User: What surface does this antibody Fv cover on its target, a sigma factor-like helix-turn-helix DNA-binding protein from Actinomycetes?

Target sequence: EPSISTAPDRVAAVLGALPDNYRRILELRFLQTKSIKESAAELGVSVANAKVLQHRALRLAAQINEKGEP

Starting Fv: VH: QVQLQESGPGLVKPSETLSLTCTVSGGSIGNYFLSWIRQPPGKGLEWIGYILSGVYTNYNPSLKSRVTISVDTAKNQFSLNLNSVTAADTAVYYCARGKRSFLSMLSPNRAMAVWGQGTPVTVSS VL: DIVMTQSPLSLPVTPGEPASMSCRSSQSLETDDGINLLDWYLQKPGQSPQLLIYLVSNRASGVSDRFSGSGSGTNFTLKISRVEAEDVGVYYCMQSLRGLITFGPGTKVDIK

A model of the two together, with the target as the first chain:
């Protein structure tokens, strides 16, 4: 049986290419399912700033994902 | 028609390490939560842990000090190591794969959509 | 630690009739986005568990519309509108809040 080639692991590639703070907010919110309030506390920022950070992180993640692996 | 199949020894001695492998056929392991679950004889299900993207793990806190889950992308497999086993670790062990995509990371959904058939493991002298 | 309970633990049923079972959690399973992280699995005799309902009320692929889920917060219900012999097995609820997973103890459904 031939080895089944997996699709590129886009989650790891995208998260690895993010700045640390962008990666951390996405990890807290979506991998650990913490609330925005809990995430803000852990990052040492206001809730408003955590929301902005999350928005920017998602936007950059989408851009990285669209460009794909060379 | 993704299929998952557990493999490994059915008998392990106390204090040794239980090592199991889940082979995925007909589908990929990338961008999926890949989980291990066990069921002691006559009892309910107990989640052991999951891994995403080969690096992002969560483990059952009661087992965390003894558990490692890892991925071998070249073989389309993921594995469980459970250290220092005792009779309490006797169970049927299942592997499972969640729902696909980067959307799963953005979604809190951890549902386990596809399960292996299970492999019985007995811890005995 | 989130404790999951299910009632009844044993549910004798008659084919053709409705059946209902509940799942309760020690903490609300609702995220700050309003999503309740509760899933249901069925384990038929001698088989692996199979996903039945995810995120409270969404049927998994291939699951009969006789199954429906509802609830929020700490209280969730699974209903079978008309029981069939193939529905025999143990039904587990599962929570996944904060990325940590706990199963309930199961409701065993048997034909009377």
């Amino acid at each position: 049986e031939p080895s089944i080639s997996t699709a590129p692991d886009r989650v790891a590639a995208v998260l690895g290419a993010l700045p640390d703070n962008y990666r951390r907010i996405l990890e807290l919110r979506f991998l650990q399912t913490k609330s925005i309030k809990e995430s803000a506390a852990e990052l040492g920022v206001s809730v408003a700033n955590a929301k902005v950070l999350q928005h920017r992180a998602l936007r950059l993640a989408a851009q990285i994902n669209e460009k794909g692996e060379p | 028609q993704v299929q998952l199949q557990e493999s490994g020894p059915g008998l392990v001695k106390p204090s040794e390490t239980l090592s199991l492998t889940c082979t995925v056929s007909g589908g990929s392991i990338g961008n999926y939560f890949l989980s291990w679950i066990r069921q002691p004889p006559g009892k309910g299900l107990e989640w052991i842990g999951y891994i995403l993207s080969g690096v992002y793990t969560n483990y059952n806190p009661s087992l965390k000090s003894r558990v490692t889950i890892s991925v071998d992308t070249a073989k389309n497999q993921f594995s469980l190591n459970l250290n220092s086993v005792t009779a309490a670790d006797t169970a049927v062990y299942y592997c499972a794969r969640g729902k696909r995509s980067f959307l799963s990371m953005l979604s809190p959904n951890r549902a386990m959509a596809v399960w292996g058939q299970g492999t019985p493991v007995t811890v005995s002298s | 630690d989130i404790v999951m309970t299910q009632s009844p633990l044993s549910l004798p049923v008659t084919p053709g009739e409705p059946a209902s079972m509940s799942c309760r959690s020690s903490q609300s399973l609702e995220t700050d986005d309003g999503i309740n992280l509760l899933d249901w699995y069925l384990q038929k005799p001698g088989q692996s568990p199979q996903l039945l309902i995810y995120l409270v009320s969404n049927r998994a692929s291939g699951v009969s519309d006789r199954f429906s889920g509802s609830g929020s917060g700490t209280n969730f219900t699974l209903k079978i509108s008309r029981v069939e012999a193939e529905d025999v097995g143990v039904y587990y609820c599962m929570q996944s809040l904060r990325g940590l997973i706990t199963f309930g103890p199961g409701t065993k459904v048997d034909i009377k």

Expert: It covers a largely helical surface with a hydrophobic patch, including target V11, L15, F30 and L31, bordered by charged D9, R29 and E38. The heavy-chain loops lie over the patch, while the light-chain loops make mostly polar contacts with target R29 and the stretch from T33 to E38. Numbering is sequential along each chain and follows no antibody scheme. All structures and outcomes here are computed and would need experiments to confirm them.

User: Does heavy-chain N31Y/R110W impair binding to the target?

Expert: Yes, binding is predicted to be impaired. In the parent, the best design so far, heavy-chain N31 hydrogen-bonds to the backbone of target R10 and V11, and heavy-chain R110 to that of target F30 and L31. The variant cannot be placed reliably. Bulky aromatics may fit these polar sites poorly, though either mutation could be responsible. The parent stays.

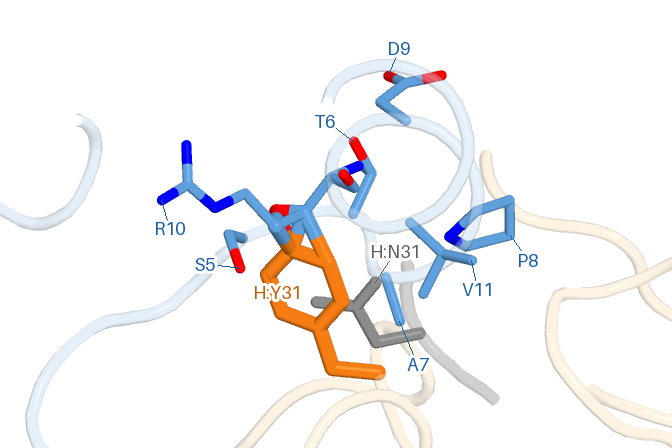
Heavy-chain N31Y beside target residues S5 to V11, with the old side chain gray, the new one orange and the target blue. These views use one predicted model apiece and draw its polar contacts as dashes; the description keeps to bonds found in a majority of the models.

User: What is the expected outcome of heavy-chain N31D with light-chain D33E?

Expert: Probably improved binding. Light-chain E33 keeps the salt bridge to target R29 and adds a hydrogen bond to target Q54, plausibly through its longer reach. Heavy-chain D31 retains the backbone hydrogen bonds, although it brings a negative charge near target D9. Both mutations pass into the new parent.

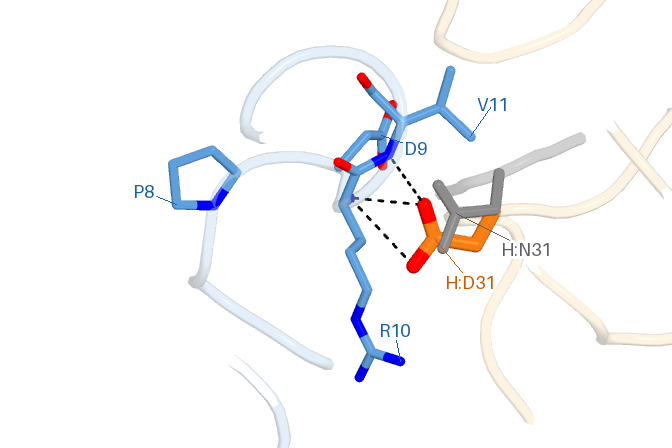
Heavy-chain N31D with target P8, D9, R10 and V11.

User: Verdict on heavy-chain G98S/K99L/L106F/P108T?

Expert: Strongly beneficial, by prediction. In CDR-H3, heavy-chain L106 rests against target L58, whereas F106 reaches target L26, F30, L58 and A61. Heavy-chain P108 only grazes target F30, while T108 settles against F30 and T33. Heavy-chain positions 98 and 99 make no lasting contact before or after.

The binder also shifts: heavy-chain V55 meets target V11 and A12, heavy-chain Y56 meets target Q32, and heavy-chain D31 leaves target R10 and the like-charged D9. Better filling of a hydrophobic hollow by phenylalanine is a plausible explanation, but the trial isolates no mutation. All four carry forward.

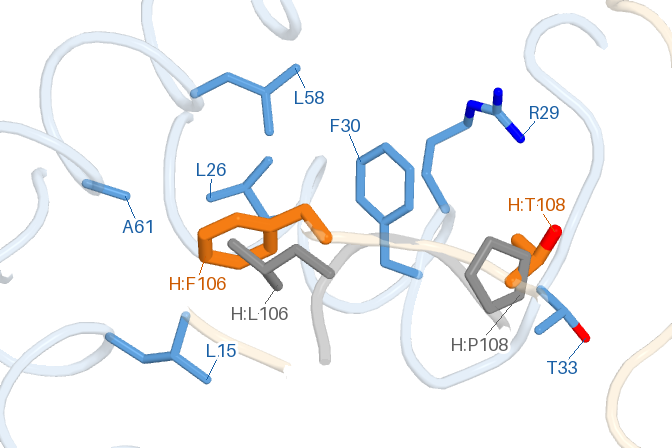
Heavy-chain L106F/P108T among target L26, F30, T33, L58 and A61.

User: Suppose heavy-chain S28G/D31A were present. Would this become a poorer binder?

Expert: Yes, a poorer one is predicted. Both CDR-H1 positions are marginal: heavy-chain 28 loses a faint touch on target E1, and heavy-chain 31 brushes target V11 either way. The cost may be indirect, since the binder moves, taking heavy-chain L52 off target V11 and heavy-chain V55 off V11 and A12, even as light-chain E33 gains a hydrogen bond to target Q54. The parent is kept.

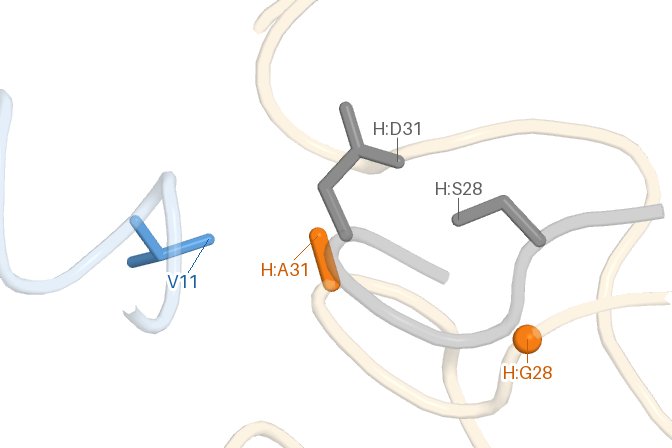
Heavy-chain S28G/D31A with target V11.

User: Does heavy-chain L52R/F102V/R110S with light-chain G99S impair binding?

Expert: Yes, predicted binding is severely impaired. In the parent, heavy-chain L52 and F102 both lean on target V11, with F102 also covering target F30 and L31. Heavy-chain R110 bonds to the target F30 backbone, and the backbone of light-chain G99 to target T33. No dependable complex emerges for the variant, but adding charge and removing bulk at a hydrophobic patch are likely liabilities. The set is dropped.

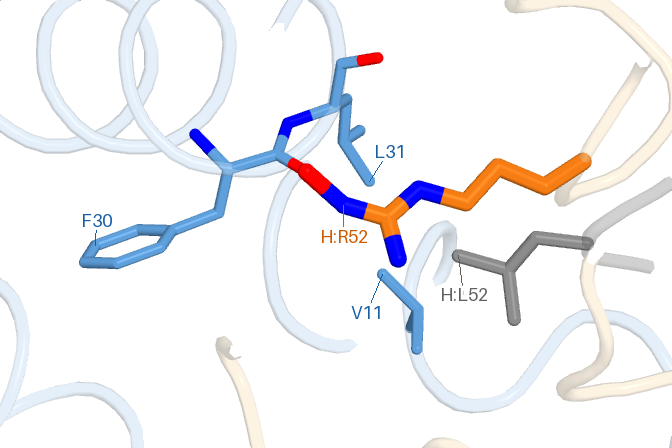
Heavy-chain L52R with target V11, F30 and L31.

User: What outcome is expected from heavy-chain G30Q/F33Y/F102M with light-chain D32N?

Expert: Probably much diminished binding. Heavy-chain G30 and F33 only skim the target, but heavy-chain F102 lies on the hydrophobic patch, and light-chain D32 touches target S35 and hydrogen-bonds to the I36 backbone. Methionine lacks the flat ring and asparagine the charge, either of which could matter. The variant's placement is too uncertain to tell, and the parent stands.

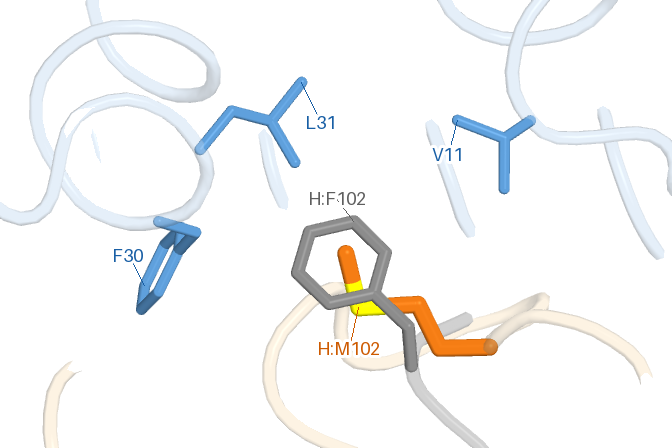
Heavy-chain F102M with target V11, F30 and L31.

User: Verdict on heavy-chain L52K/V55I/Y56G with light-chain E33A?

Expert: Predicted to be highly detrimental. Heavy-chain L52 and V55 in CDR-H2 cover target V11, and heavy-chain Y56 lies along target L31 and Q32, bonding to the L31 backbone. Glycine removes that tyrosine side chain, lysine puts charge by a nonpolar surface, and light-chain A33 cannot form the salt bridge to target R29. Any of these may explain why no convincing arrangement appears. None is retained.

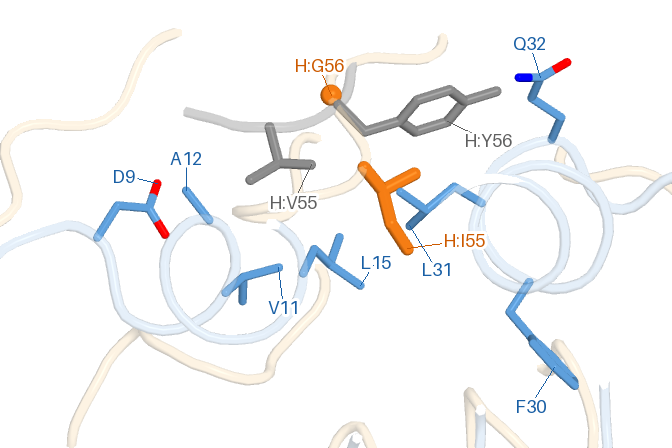
Heavy-chain V55I/Y56G laid onto the parent's pose, near target V11, A12, L31 and Q32.

User: Suppose heavy-chain R110Y and light-chain D32I were present. Would binding be poorer?

Expert: Yes, it is expected to be far poorer. Both original side chains hydrogen-bond to target backbone, heavy-chain R110 at F30 and light-chain D32 at I36. Isoleucine's side chain cannot do so, and tyrosine has a different geometry from arginine. Lost anchoring is a reasonable inference, although the variant has no trustworthy pose. The parent remains.

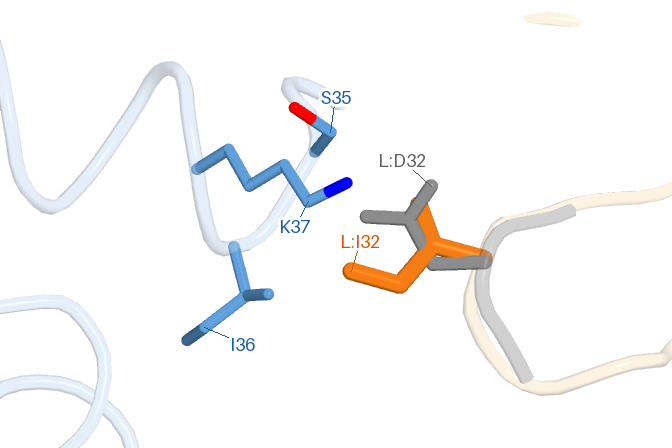
Light-chain D32I laid onto the parent's pose, beside target S35, I36 and K37.

User: Does heavy-chain G26R/L103T impair binding?

Expert: Yes, modelled binding is impaired. Heavy-chain L103 nestles among target R10, V11, V14 and N65, while the shorter, more polar threonine holds no stable contact. Heavy-chain R26 merely brushes target S3. As the binder shifts, heavy-chain D31 regains its backbone bonds, but heavy-chain F102 loses target L31 and heavy-chain F106 loses target A61. The lost packing seems to outweigh the gains, and neither mutation is kept.

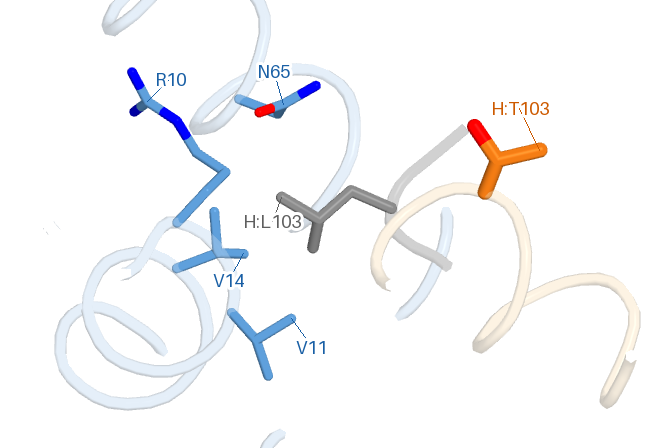
Heavy-chain L103T with target R10, V11, V14 and N65.

User: What is the expected outcome of heavy-chain G27S/Y56N/R110K with light-chain D32L?

Expert: Probably greatly diminished binding, with no reliable placement. Heavy-chain G27 has no steady partner, but the other three original residues all hydrogen-bond to target backbone. Lysine keeps arginine's charge without its broad bonding group, asparagine lacks tyrosine's reach and ring, and leucine is nonpolar. Their effects cannot be separated, and the parent is unchanged.

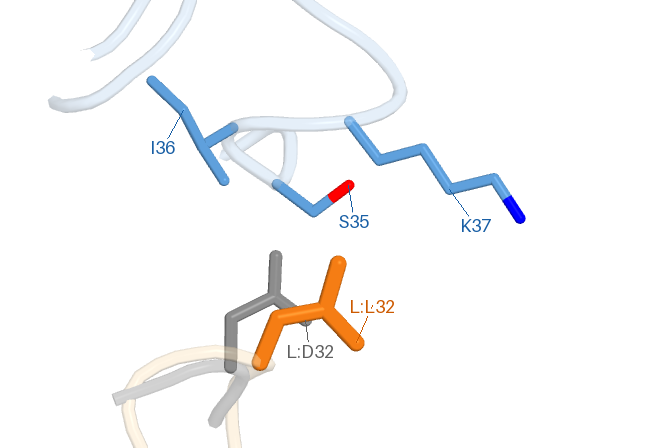
Light-chain D32L with target S35, I36 and K37.

User: Verdict on heavy-chain F106D with light-chain D32L?

Expert: Very detrimental in the prediction. Heavy-chain F106 occupies the hollow lined by target L26, F30, L58 and A61, where burying aspartate's charge should be costly. Light-chain L32 also lacks the group that bonds to the target I36 backbone. Both explanations are inferences, since the variant finds no clear position on the target. The pair is discarded.

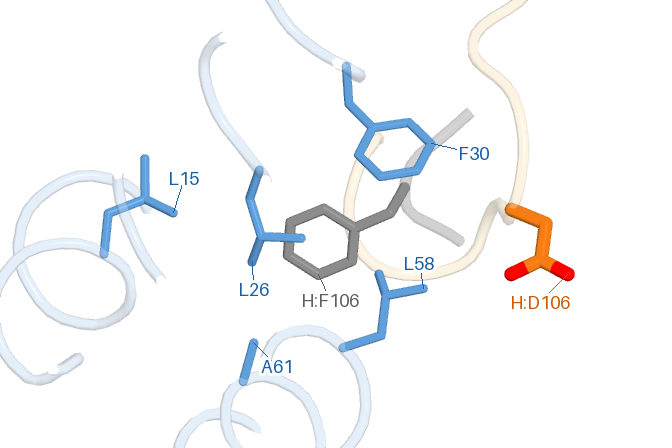
Heavy-chain F106D laid onto the parent's pose, among target L15, L26, F30, L58 and A61.

User: Suppose heavy-chain G26V/F106H were present. Would that make a poorer binder?

Expert: Yes, a poorer one, as computed. Heavy-chain position 26 has no lasting contact in either form. The pose shifts, and heavy-chain H106 keeps none of phenylalanine's steady contacts. This suggests that the hollow needs a hydrophobic side chain and that a ring alone is not enough, though an effect of valine on loop shape is possible. The parent stays.

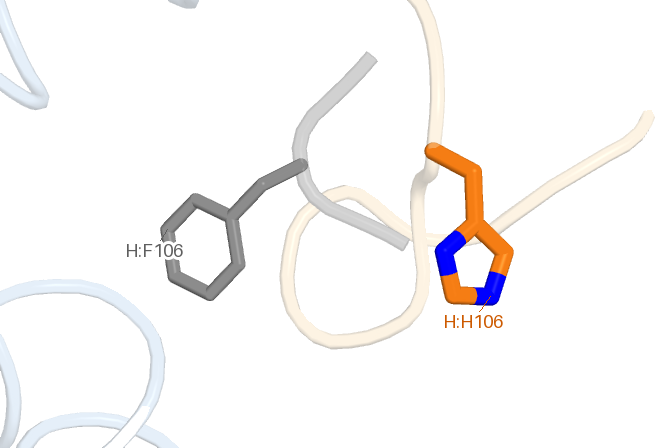
Heavy-chain F106H, with the old binder laid onto the new pose and no target residue near enough to draw.

User: Does heavy-chain G54N with light-chain R98N impair binding?

Expert: No, it is predicted to improve binding. Both positions hydrogen-bond through their own backbones, heavy-chain 54 to target D9 and light-chain 98 to target T33, and those bonds survive. The salt bridge from light-chain R98 to target E38 disappears, so the contacts do not explain the gain. Both mutations join the parent.

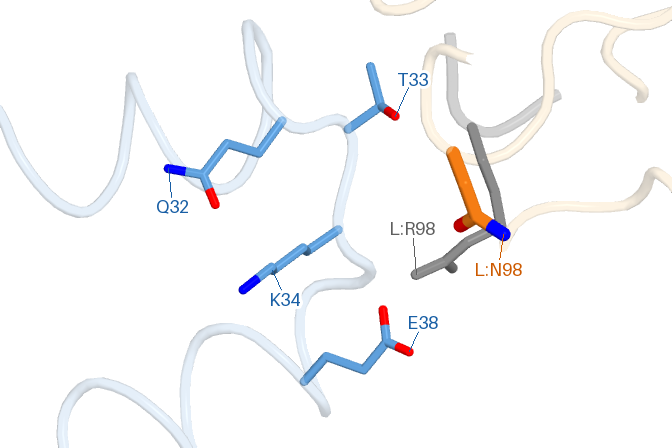
Light-chain R98N with target Q32, T33, K34 and E38.

User: What binding outcome is expected for heavy-chain F102Y/L103I?

Expert: Probably sharply diminished binding. Heavy-chain Y102 loses phenylalanine's hold on target V11, F30 and L31, and heavy-chain I103 keeps target V11 and V14 but loses R10 and N65. The binder moves, restoring the heavy-chain D31 backbone bonds while loosening CDR-H2 from target D9 and V11. The patch may be too snug for an added hydroxyl or altered branching. Neither mutation carries forward.

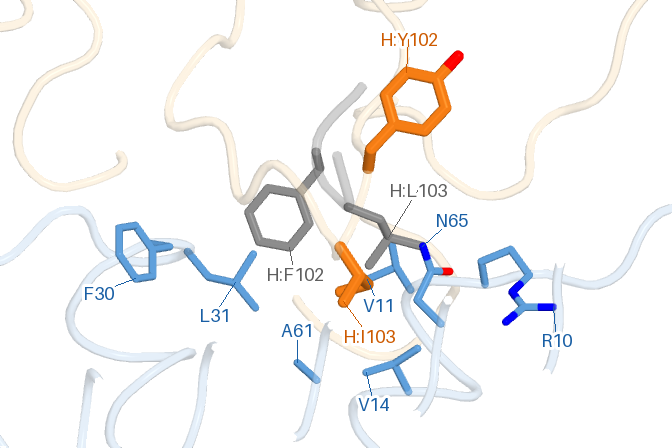
Heavy-chain F102Y/L103I with target R10, V11, V14, F30, L31 and N65.

User: Verdict on heavy-chain D31S/F33Y/V55I with light-chain E33R?

Expert: Strongly detrimental, by prediction. Light-chain R33 replaces the salt bridge to target R29 with a like charge nearby, although light-chain D32 picks up a bridge to R29. Heavy-chain Y33 sits more firmly on target L31, heavy-chain I55 additionally reaches target L15, and heavy-chain S31 stays marginal, while heavy-chain L103 loses target N65. Repulsion plausibly outweighs the extra packing. The parent is retained.

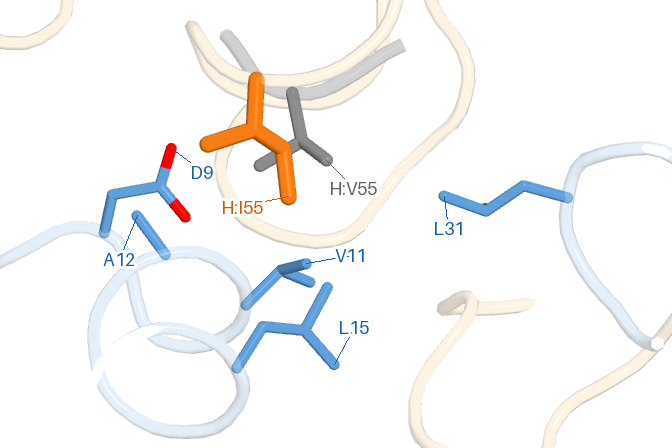
Heavy-chain V55I with target D9, V11, A12, L15 and L31.

User: Which design is best overall?

Expert: It carries heavy-chain N31D/G54N/G98S/K99L/L106F/P108T and light-chain D33E/R98N. It is predicted to bind far better than the starting Fv, with a confidently modelled interface.

Its sequence: VH: QVQLQESGPGLVKPSETLSLTCTVSGGSIGDYFLSWIRQPPGKGLEWIGYILSNVYTNYNPSLKSRVTISVDTAKNQFSLNLNSVTAADTAVYYCARSLRSFLSMFSTNRAMAVWGQGTPVTVSS VL: DIVMTQSPLSLPVTPGEPASMSCRSSQSLETDEGINLLDWYLQKPGQSPQLLIYLVSNRASGVSDRFSGSGSGTNFTLKISRVEAEDVGVYYCMQSLNGLITFGPGTKVDIK

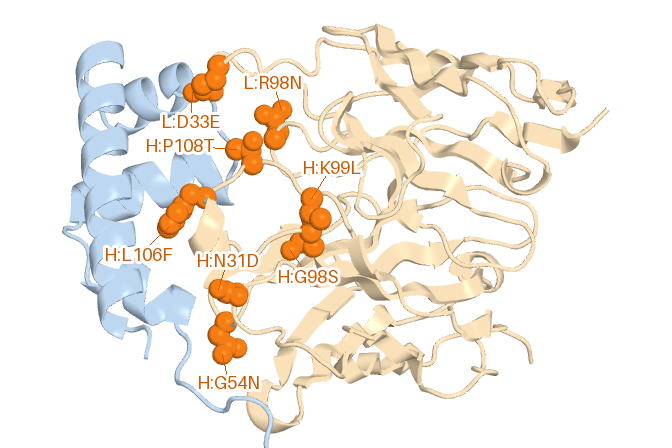
The whole final complex, with the target pale blue, the binder pale orange and side chains that differ from the start as orange spheres.

User: What does this target want from a binder?

Expert: The predictions favor a closely fitted hydrophobic center from CDR-H3: heavy-chain F102 on target V11, F30 and L31, heavy-chain L103 by target V11 and V14, and heavy-chain F106 in the hollow between target L26, F30, L58 and A61, with the small heavy-chain T108 alongside. Nonpolar heavy-chain L52 and V55 and aromatic Y56 extend that cover.

Around it, they favor heavy-chain R110 and light-chain D32 bonding to target backbone, an acid at light-chain 33 facing target R29, heavy-chain S53 and N54 bonding to target D9, and the backbone of light-chain 98 and 99 holding target T33. The salt bridge to target E38 appears dispensable.

Every trial combines mutations, so rules for single positions remain inferences. Still, the predictions argue against charged, more polar or smaller side chains in the hydrophobic center, against replacing the side chains that bond to target backbone at F30, L31 and I36, and against positive charge facing target R29.